# A nanobody against uroporphyrin-III C-methyltransferase

A tryptophan in a loop of uroporphyrin-III C-methyltransferase from Methanobacteriaceae offered a binder both a broad ring to pack against and a backbone to pair with. Around it lay the site approached by the nanobody described here. No design was made or tested in a laboratory; all structures and effects on binding are predictions.

Target sequence: MIRIKKAYQSPAQKDGYRIMVDRVWPRGVSKQRLKMDAWLKDVAPSHDLRRWLTQNSQKWEEFKIKYKEELKDKTEFLNQILELEREKETVTLVYTSGNTEHNSAIVLKEVLDELKS

Starting nanobody: EVQLVESGGGLVQPGGSLRLSCAASGRTDGIDTMGWYRQAPGKGRELVAGIDVPGDSTGYADSVKGRFTISRDNAKNTLYLQMNSLRPEDTAVYYCAFPRFEPRGYIFVLKTYWGQGTLVTVSS

Structure prediction before any mutation:
């Protein structure tokens, strides 16, 4: 199972293997309290795409298309997440954005779920 | 490799104080967080206090807030835990640790380096 969870939400045992999928760690919380098992920073949207979303926050569907295009070149990163899911049973993709409905982890999970089907 | 050596444990009466030290040696580059853990007899290991290297952000377990203070000396790669107002329930082996993300292929995997521990006994 692949889950998503924002970094400021308390870790839980049901999270399984926790992977930070953002380039930037959350502020104001120690890394030990975050209880991350791994960090996969290079799967995150590019710096340019993150900046684009900040300037175009209402264009969610366009962001999804752009990020999915970036992920086509990141097959090795995606395969590592899928391998960890097979090994650990549950993987949680942890993200730092405050927007729980429109964030990169949602798109990443969609791509991963499609690869499994 | 990194080696961690704790010191400063001992026997103390309730209400007393102790100061623990943890000296780090070896490959200490890339240290970005450090912490103190403890393990009481018959219990699991729990985080007591943590400190992030950038900005010196600290966090404490609820059971020790206001009594324990974590600090570090960057020049000597040394971590400290000042323990005041000690209680019998603080009796444990105390470990310093630092988690470090190490590259494994396309991912950074957390590896935690541990010391051998120092015993703190609080006895009335």
């Amino acid at each position: 199972m692949i889950r998503i969870k924002k970094a400021y939400q308390s870790p839980a045992q049901k999270d399984g293997y926790r992977i930070m999928v953002d380039r930037v760690w959350p502020r104001g919380v120690s890394k030990q309290r975050l209880k991350m098992d791994a960090w996969l920073k290079d799967v995150a949207p590019s710096h340019d795409l993150r900046r684009w979303l900040t300037q175009n926050s209402q264009k969610w569907e366009e962001f999804k298309i752009k990020y999915k295009e970036e992920l086509k070149d990141k097959t090795e990163f995606l395969n590592q997440i899928l391998e960890l899911e097979r090994e650990k049973e549950t993987v949680t993709l942890v993200y730092t954005s405050g927007n729980t409905e429109h964030n990169s982890a949602i798109v990443l999970k969609e791509v991963l779920d499609e690869l499994k089907s | 490799e990194v080696q961690l050596v704790e010191s400063g444990g001992g026997l103390v009466q309730p209400g007393g104080s102790l100061r623990l030290s943890c000296a780090a040696s070896g490959r200490t580059d890339g240290i970005d967080t450090m912490g103190w853990y403890r393990q009481a007899p018959g219990k699991g290991r729990e985080l007591v206090a943590g400190i992030d290297v950038p900005g010196d952000s600290t966090g404490y377990a609820d059971s020790v807030k206001g009594r324990f203070t974590i600090s570090r000396d960057n020049a000597k790669n040394t971590l400290y835990l000042q323990m005041n107002s000690l209680r019998p329930e603080d009796t444990a082996v105390y470990y310093c640790a630092f988690p470090r993300f190490e590259p494994r292929g396309y991912i950074f995997v957390l590896k935690t380096y541990w010391g051998q521990g120092t015993l703190v006994t609080v006895s009335s």

Numbering runs sequentially along each chain, without an antibody scheme. That tryptophan was the target's Trp39. The binder's CDR3 loop followed the target from Asp37 to Lys41 and reached a helix bearing Glu76, Phe77 and Gln80, while CDR1 and CDR2 met target residues Ser30 to Gln32. Each trial mutated the best binder so far, called the reference, and was compared with it.

## CDR3 along the target's loop and helix

Trial 1 combined Arg104→His, Tyr106→Trp and Val109→Thr in CDR3 and was predicted to impair binding. Tyr106 had rested against the target's Glu76, Phe77 and Gln80, with a backbone hydrogen bond to Gln80, while the other two residues only grazed the target. The variant could not be placed reliably. A larger ring may have crowded the helix, but no mutation could be singled out.

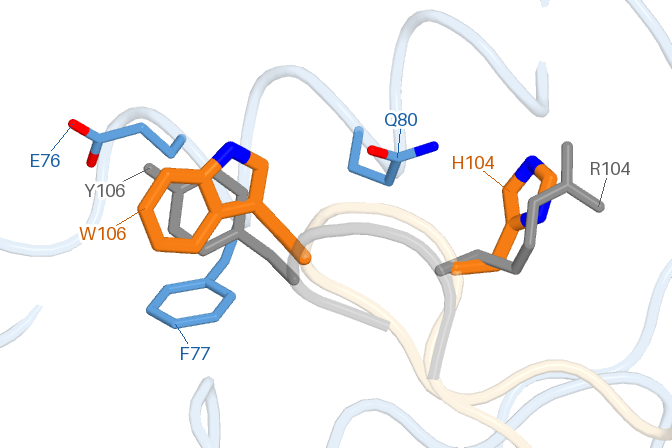
Tyr106→Trp and Arg104→His near Glu76, Phe77 and Gln80, with old side chains gray, new ones orange and target residues blue. Here and below, any dashes link polar atoms that lie close in one sampled model; the discussion ignores those that don't recur across predictions.

In trial 2, Phe101→His was predicted to be deleterious. This CDR3 phenylalanine had nestled against the target's Trp25, Ala38 and Trp39, and its replacement left the pose uncertain. A smaller, more polar ring probably suited those hydrophobic neighbours less well.

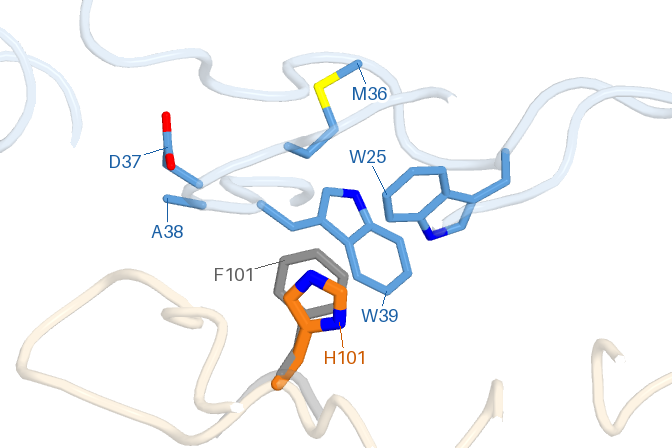
Phe101→His beside target residues Trp25, Ala38 and Trp39.

Tyr106→Glu, in trial 3, was predicted to destabilize the complex. No dependable pose emerged. The mutation removed a ring from beside the target's Phe77 and brought a negative charge toward its Glu76, either of which could have been costly.

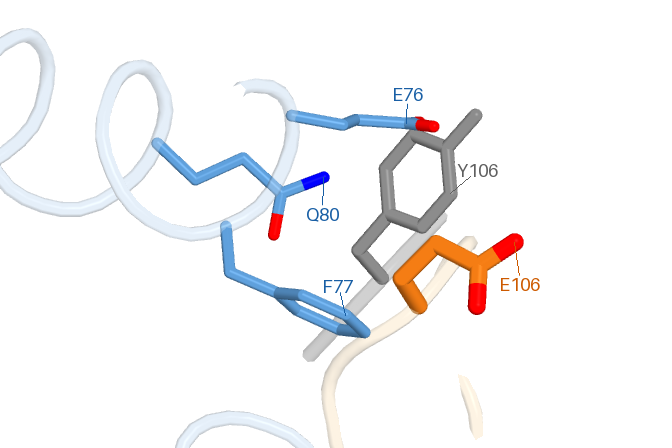
Tyr106→Glu near target residues Glu76, Phe77 and Gln80.

Trial 4 introduced Leu110→His in CDR3, which was predicted to impair binding. Leucine had lain against the target's Asp37, their backbones hydrogen bonded. The variant's placement was unresolved, so it is only a guess that a rigid ring fitted poorly beside this pairing.

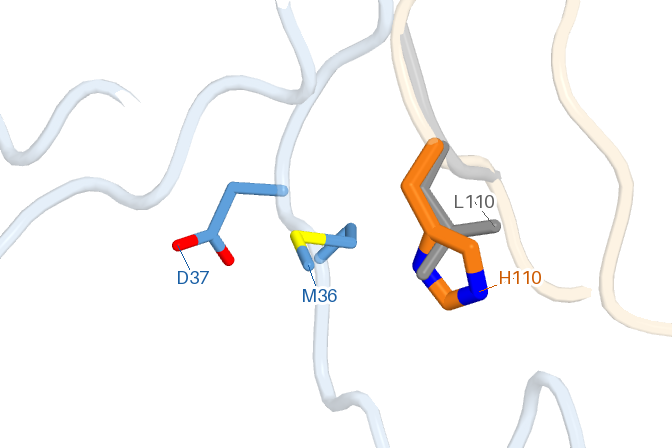
Leu110→His beside target residues Met36 and Asp37.

Trial 5 made Phe108→Asp in CDR3 and was predicted to improve binding. Aspartate kept the backbone pairing and packing with the target's Trp39 but lost the packing on Lys41. Elsewhere, the binder's Tyr37 gained a hydrogen bond to target Gln32. The phenyl ring was evidently dispensable, and an acid may have suited the nearby lysine, although no salt bridge appeared here. This design became the reference.

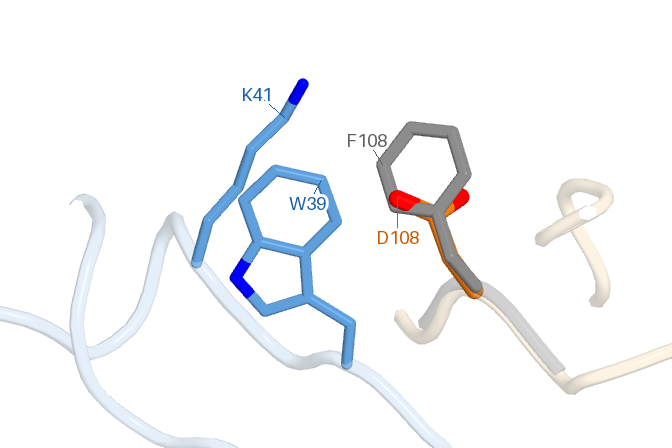
Phe108→Asp beside target residues Trp39 and Lys41.

Trial 6 paired Tyr106→His with Leu110→Asn, a combination predicted to be strongly deleterious. The old residues had held the target's Glu76 and Phe77 on one side and Asp37 on the other. With both changed, the model found no convincing arrangement, leaving their separate effects unknown.

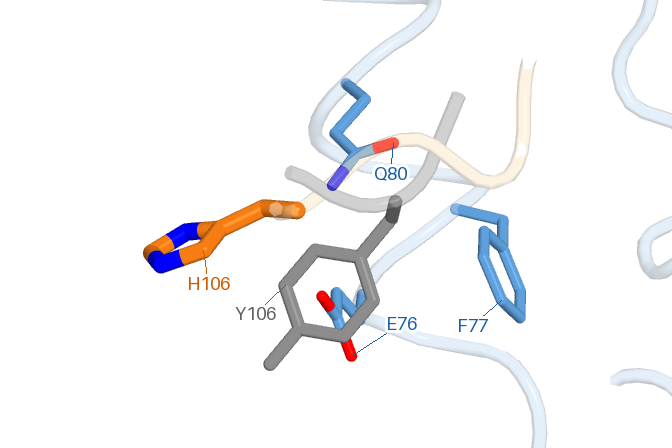
Tyr106→His near target residues Glu76, Phe77 and Gln80.

With Leu110→Ile, trial 7 was predicted to destabilize the complex. Isoleucine kept the backbone bond to the target's Asp37 and extended its packing to Met36 and Ala38. However, the binder lost hydrogen bonds from Tyr37 to target Gln32 and from Asp52 to target Lys31, and Phe101 left Ala38. Branching close to the backbone may have shifted the binder, buying local contact at a cost elsewhere.

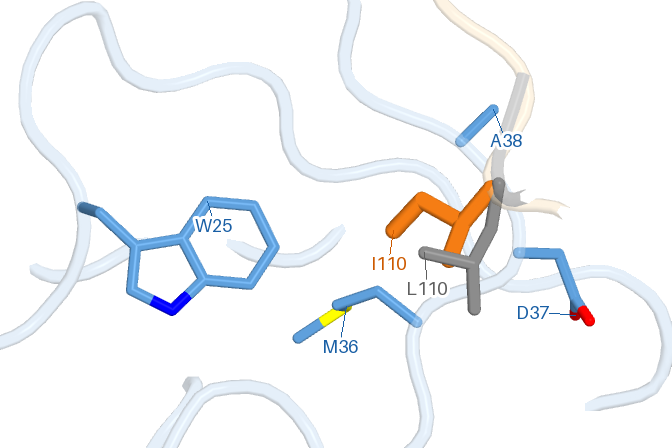
Leu110→Ile among target residues Trp25, Met36, Asp37 and Ala38.

Trial 8 joined Pro99→Glu to Tyr106→His, both in CDR3, and was predicted to be beneficial. Histidine retained the packing on the target's Glu76 and Phe77 and restored the backbone bond to Gln80, which the reference had lacked. Glu99 only brushed target Gln32, where proline had packed. The binder's Tyr37 lost its bond to Gln32, and its Asp32 no longer packed on Lys31. A compact ring may have suited the helix, but the credit could not be divided. Both mutations were carried forward.

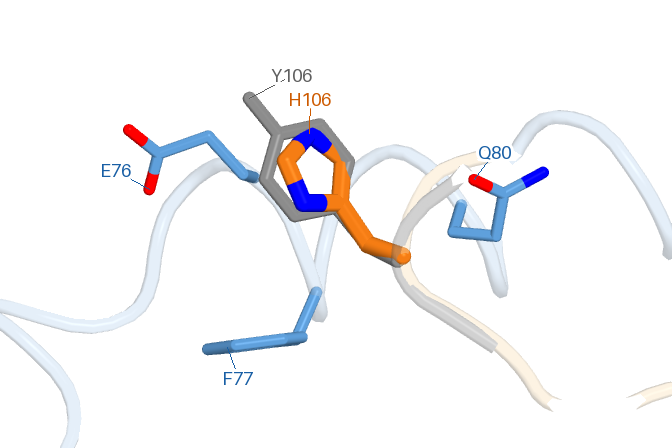
Tyr106→His against target residues Glu76, Phe77 and Gln80.

In trial 9, Met34→Phe in CDR1, with Phe101→Leu and Asp108→Ser in CDR3, was predicted to impair binding severely. Met34 and Asp108 had made backbone bonds to the target's Gln32 and Trp39, respectively, while Phe101 had touched both tryptophans. No trustworthy pose remained. Losing the phenyl ring was a plausible cause, consistent with trial 2, though not isolated here.

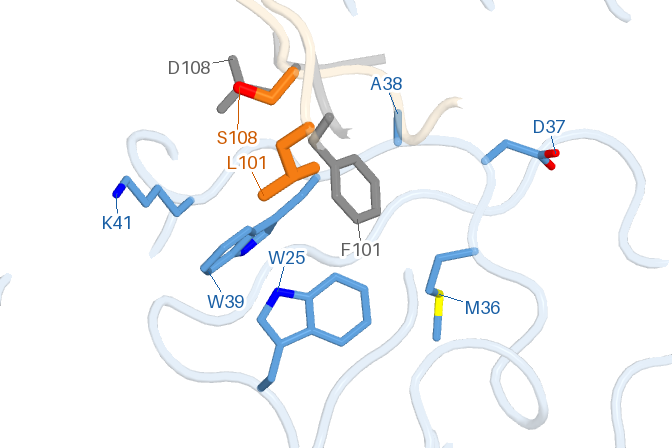
Phe101→Leu and Asp108→Ser near target residues Trp25, Ala38, Trp39 and Lys41.

## CDR2 and CDR3 around the target's tryptophans

Trial 10 changed CDR2 with Gly50→Arg and Asp52→Asn and was predicted to destabilize the complex greatly. Gly50 had lain just within reach of target Gln32. Asp52 had packed on the target's Ser30 and Lys31 and hydrogen bonded to the Lys31 backbone. The variant had no well-defined position. Added bulk, or a more positive surface facing the lysine, might have been responsible.

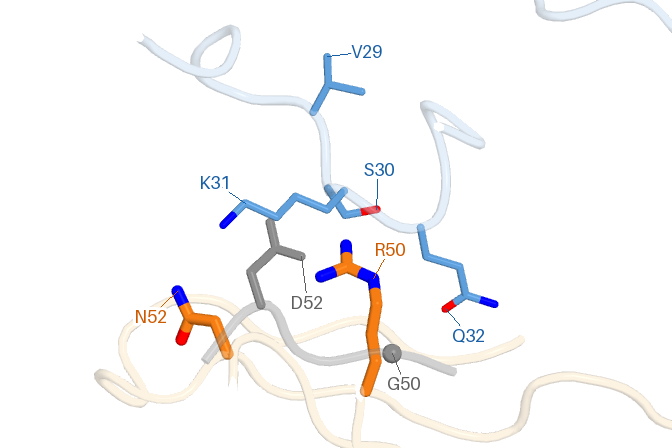
Gly50→Arg and Asp52→Asn near target residues Ser30, Lys31 and Gln32.

Trial 11 brought together Val53→Pro and Gly55→Arg in CDR2 with Leu110→Asn, and was predicted to stabilize the complex. Position 53 made no lasting contact before or after. Arg55 reached the target's Trp25, which glycine had not; arginine's flat, charged end is well suited to aromatic rings. Asn110 kept the backbone pairing with target Asp37, packed against it and added a hydrogen bond to Lys31. Packing on that lysine passed from the binder's Thr33 and Asp52 to its Asp32 and Phe101.

All three mutations entered the reference. It now held both His106 and Asn110, the pair from trial 6, so their effect apparently depended on the surrounding sequence.

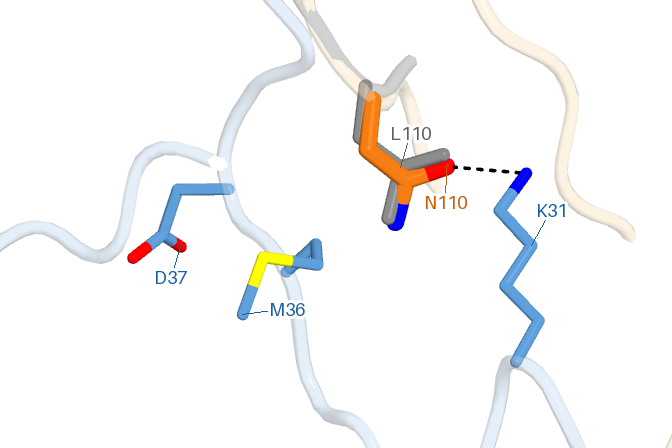
Leu110→Asn beside target residues Lys31, Met36 and Asp37.

Arg55→Val and Ile107→Leu, combined in trial 12, were predicted to be highly deleterious. Valine did not reach the target's Trp25. In CDR3, Ile107 had fitted among target residues Ile19, Ala38, Leu40 and Gln80, whereas leucine kept only Leu40 and Gln80. Either loss could have mattered.

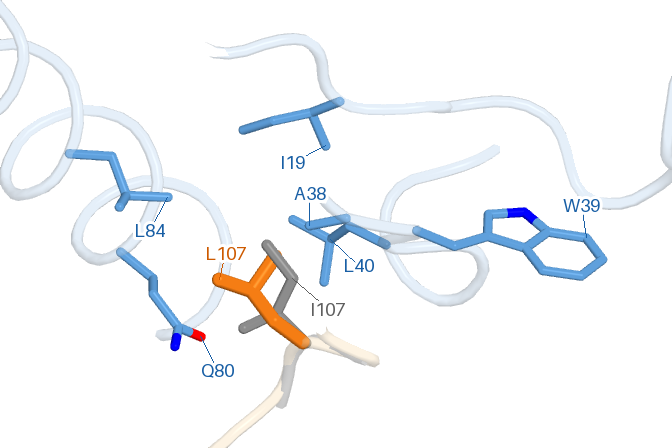
Ile107→Leu among target residues Ile19, Ala38, Leu40 and Gln80.

Trial 13 made Arg55→Asn alone and was predicted to impair binding sharply. Contact with the target's Trp25 disappeared, and the binder's Asp52 left Ser30, although Asp108 gained packing on Trp39. This isolated the value of arginine and suggested that a short polar side chain could not span the gap.

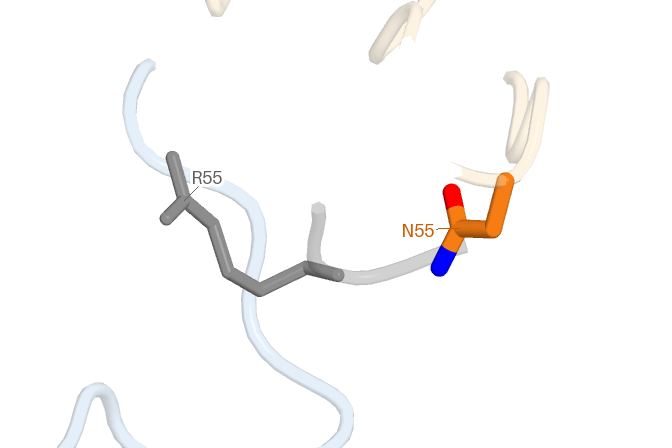
Arg55→Asn, with the old binder laid onto the new pose and no target residue close enough to be drawn.

In trial 14, Arg55→Ile with Ile107→Trp was predicted to destabilize the complex. Ile55 left the target's Trp25 and only skimmed Val29 and Ser30. Trp107 kept isoleucine's contacts, added target Ile81 and Leu84, and hydrogen bonded to Gln80. However, the binder's Arg104 and His106 lost their backbone bonds to Gln80, and His106 exchanged packing on Glu76 for a hydrogen bond to target Asp42. The large ring may have displaced its neighbours, but its net effect could not be separated from the loss of arginine.

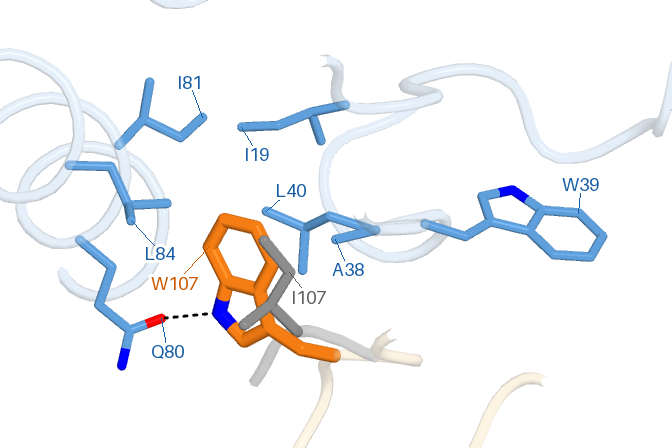
Ile107→Trp among target residues Ile19, Leu40, Gln80, Ile81 and Leu84.

## CDR1 and CDR2 beside the target's Lys31 and Trp25

For trial 15, Thr33→Ala in CDR1 was predicted to improve binding. Threonine had packed on the target's Gln32, whereas alanine sat against Lys31. The smaller side chain may have let the loops settle together, though the contacts alone did not explain the gain. Ala33 joined the reference.

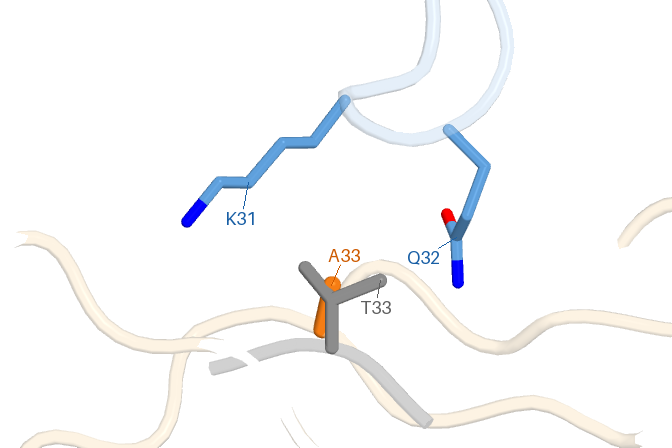
Thr33→Ala beside target residues Lys31 and Gln32.

Trial 16 coupled Asp32→Ser in CDR1 with Gly105→Thr in CDR3 and was predicted to impair binding greatly. Serine gave up the salt bridge to the target's Lys31, and threonine lost glycine's faint contact with Gln80. The binder's Ala33 and Phe101 also left Lys31, and Arg55 left Trp25. New contacts, including a salt bridge from Asp108 to target Lys41, did not compensate. The missing charge was a likely cause, although threonine could also have strained CDR3.

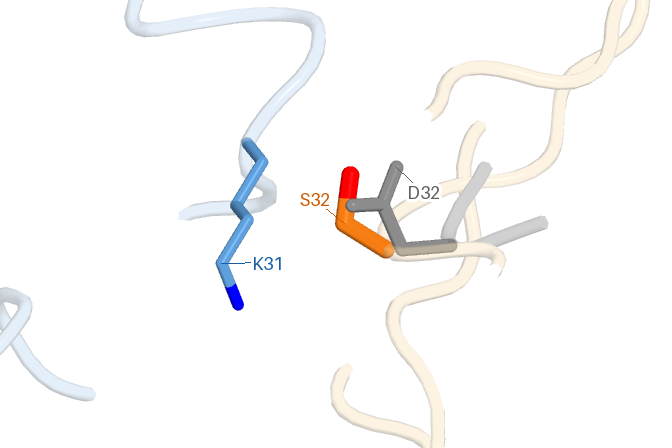
Asp32→Ser beside the target's Lys31.

Arg55→Leu, in trial 17, was predicted to be strongly deleterious. Leucine made no stable contact with the target, and the binder's Asp52 lost its bond to the Lys31 backbone, while Ala33 gained packing on Gln32. Hydrophobicity alone apparently could not replace arginine's reach to Trp25.

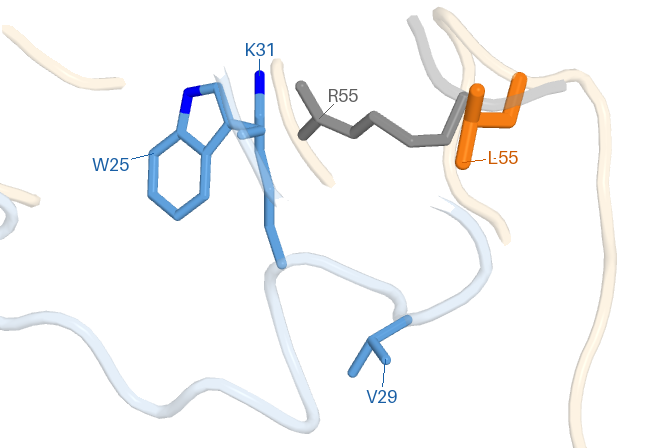
Arg55→Leu near target residues Trp25, Val29 and Lys31.

Trial 18 restored the starting CDR2 through Pro53→Val and Arg55→Gly, and was predicted to destabilize the complex. Position 53 stayed clear of the target, and glycine lost the contact with Trp25, consistent with the other replacements of Arg55.

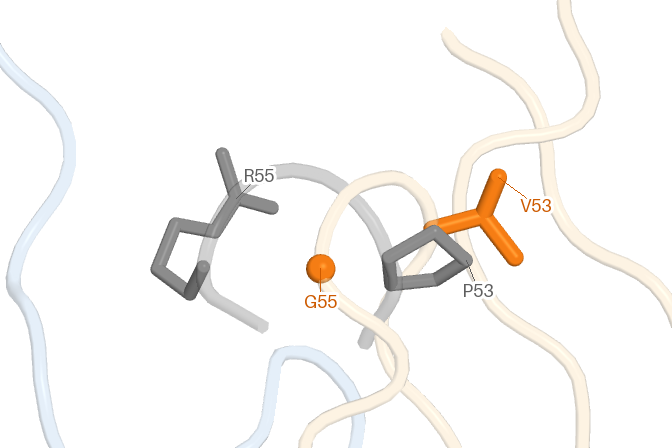
Pro53→Val and Arg55→Gly, with the old binder laid onto the new pose and no target residue close enough to be drawn.

## What the target asks of a binder

The best design came from trial 15. It carried Thr33→Ala, Val53→Pro, Gly55→Arg, Pro99→Glu, Tyr106→His, Phe108→Asp and Leu110→Asn, had a confidently modelled interface, and was predicted to bind far better than the start.

Final nanobody: EVQLVESGGGLVQPGGSLRLSCAASGRTDGIDAMGWYRQAPGKGRELVAGIDPPRDSTGYADSVKGRFTISRDNAKNTLYLQMNSLRPEDTAVYYCAFERFEPRGHIDVNKTYWGQGTLVTVSS

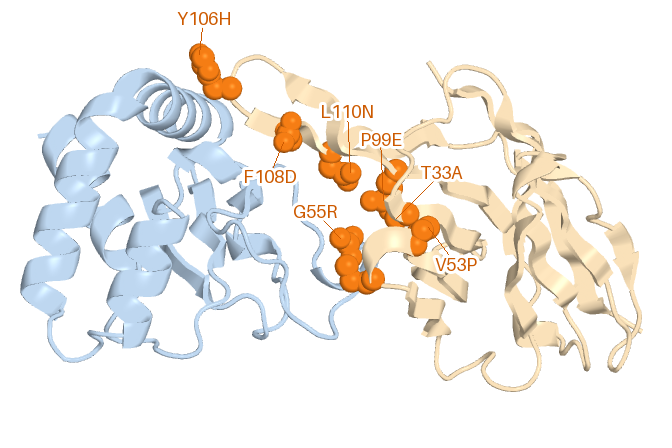
The final complex, with the target pale blue, the binder pale orange and side chains that differ from the start as orange spheres.

The predictions favored a phenyl ring at binder position 101, against the target's Trp25 and Trp39, and a long arginine at 55 reaching Trp25. Around the target's Lys31 they favored a small alanine at 33 and, on evidence from combined mutations, aspartates at 32 and 52 and asparagine at 110.

In CDR3, the preferred designs paired the backbones of Asp108 and Asn110 with the target's Trp39 and Asp37, set hydrophobic Ile107 against Ile19, Ala38 and Leu40, and laid the modest ring of His106 against the helix. The predictions argued against shorter side chains at 55, histidine at 101, glutamate at 106, histidine or isoleucine at 110, and extra packing gained at the expense of neighbouring hydrogen bonds.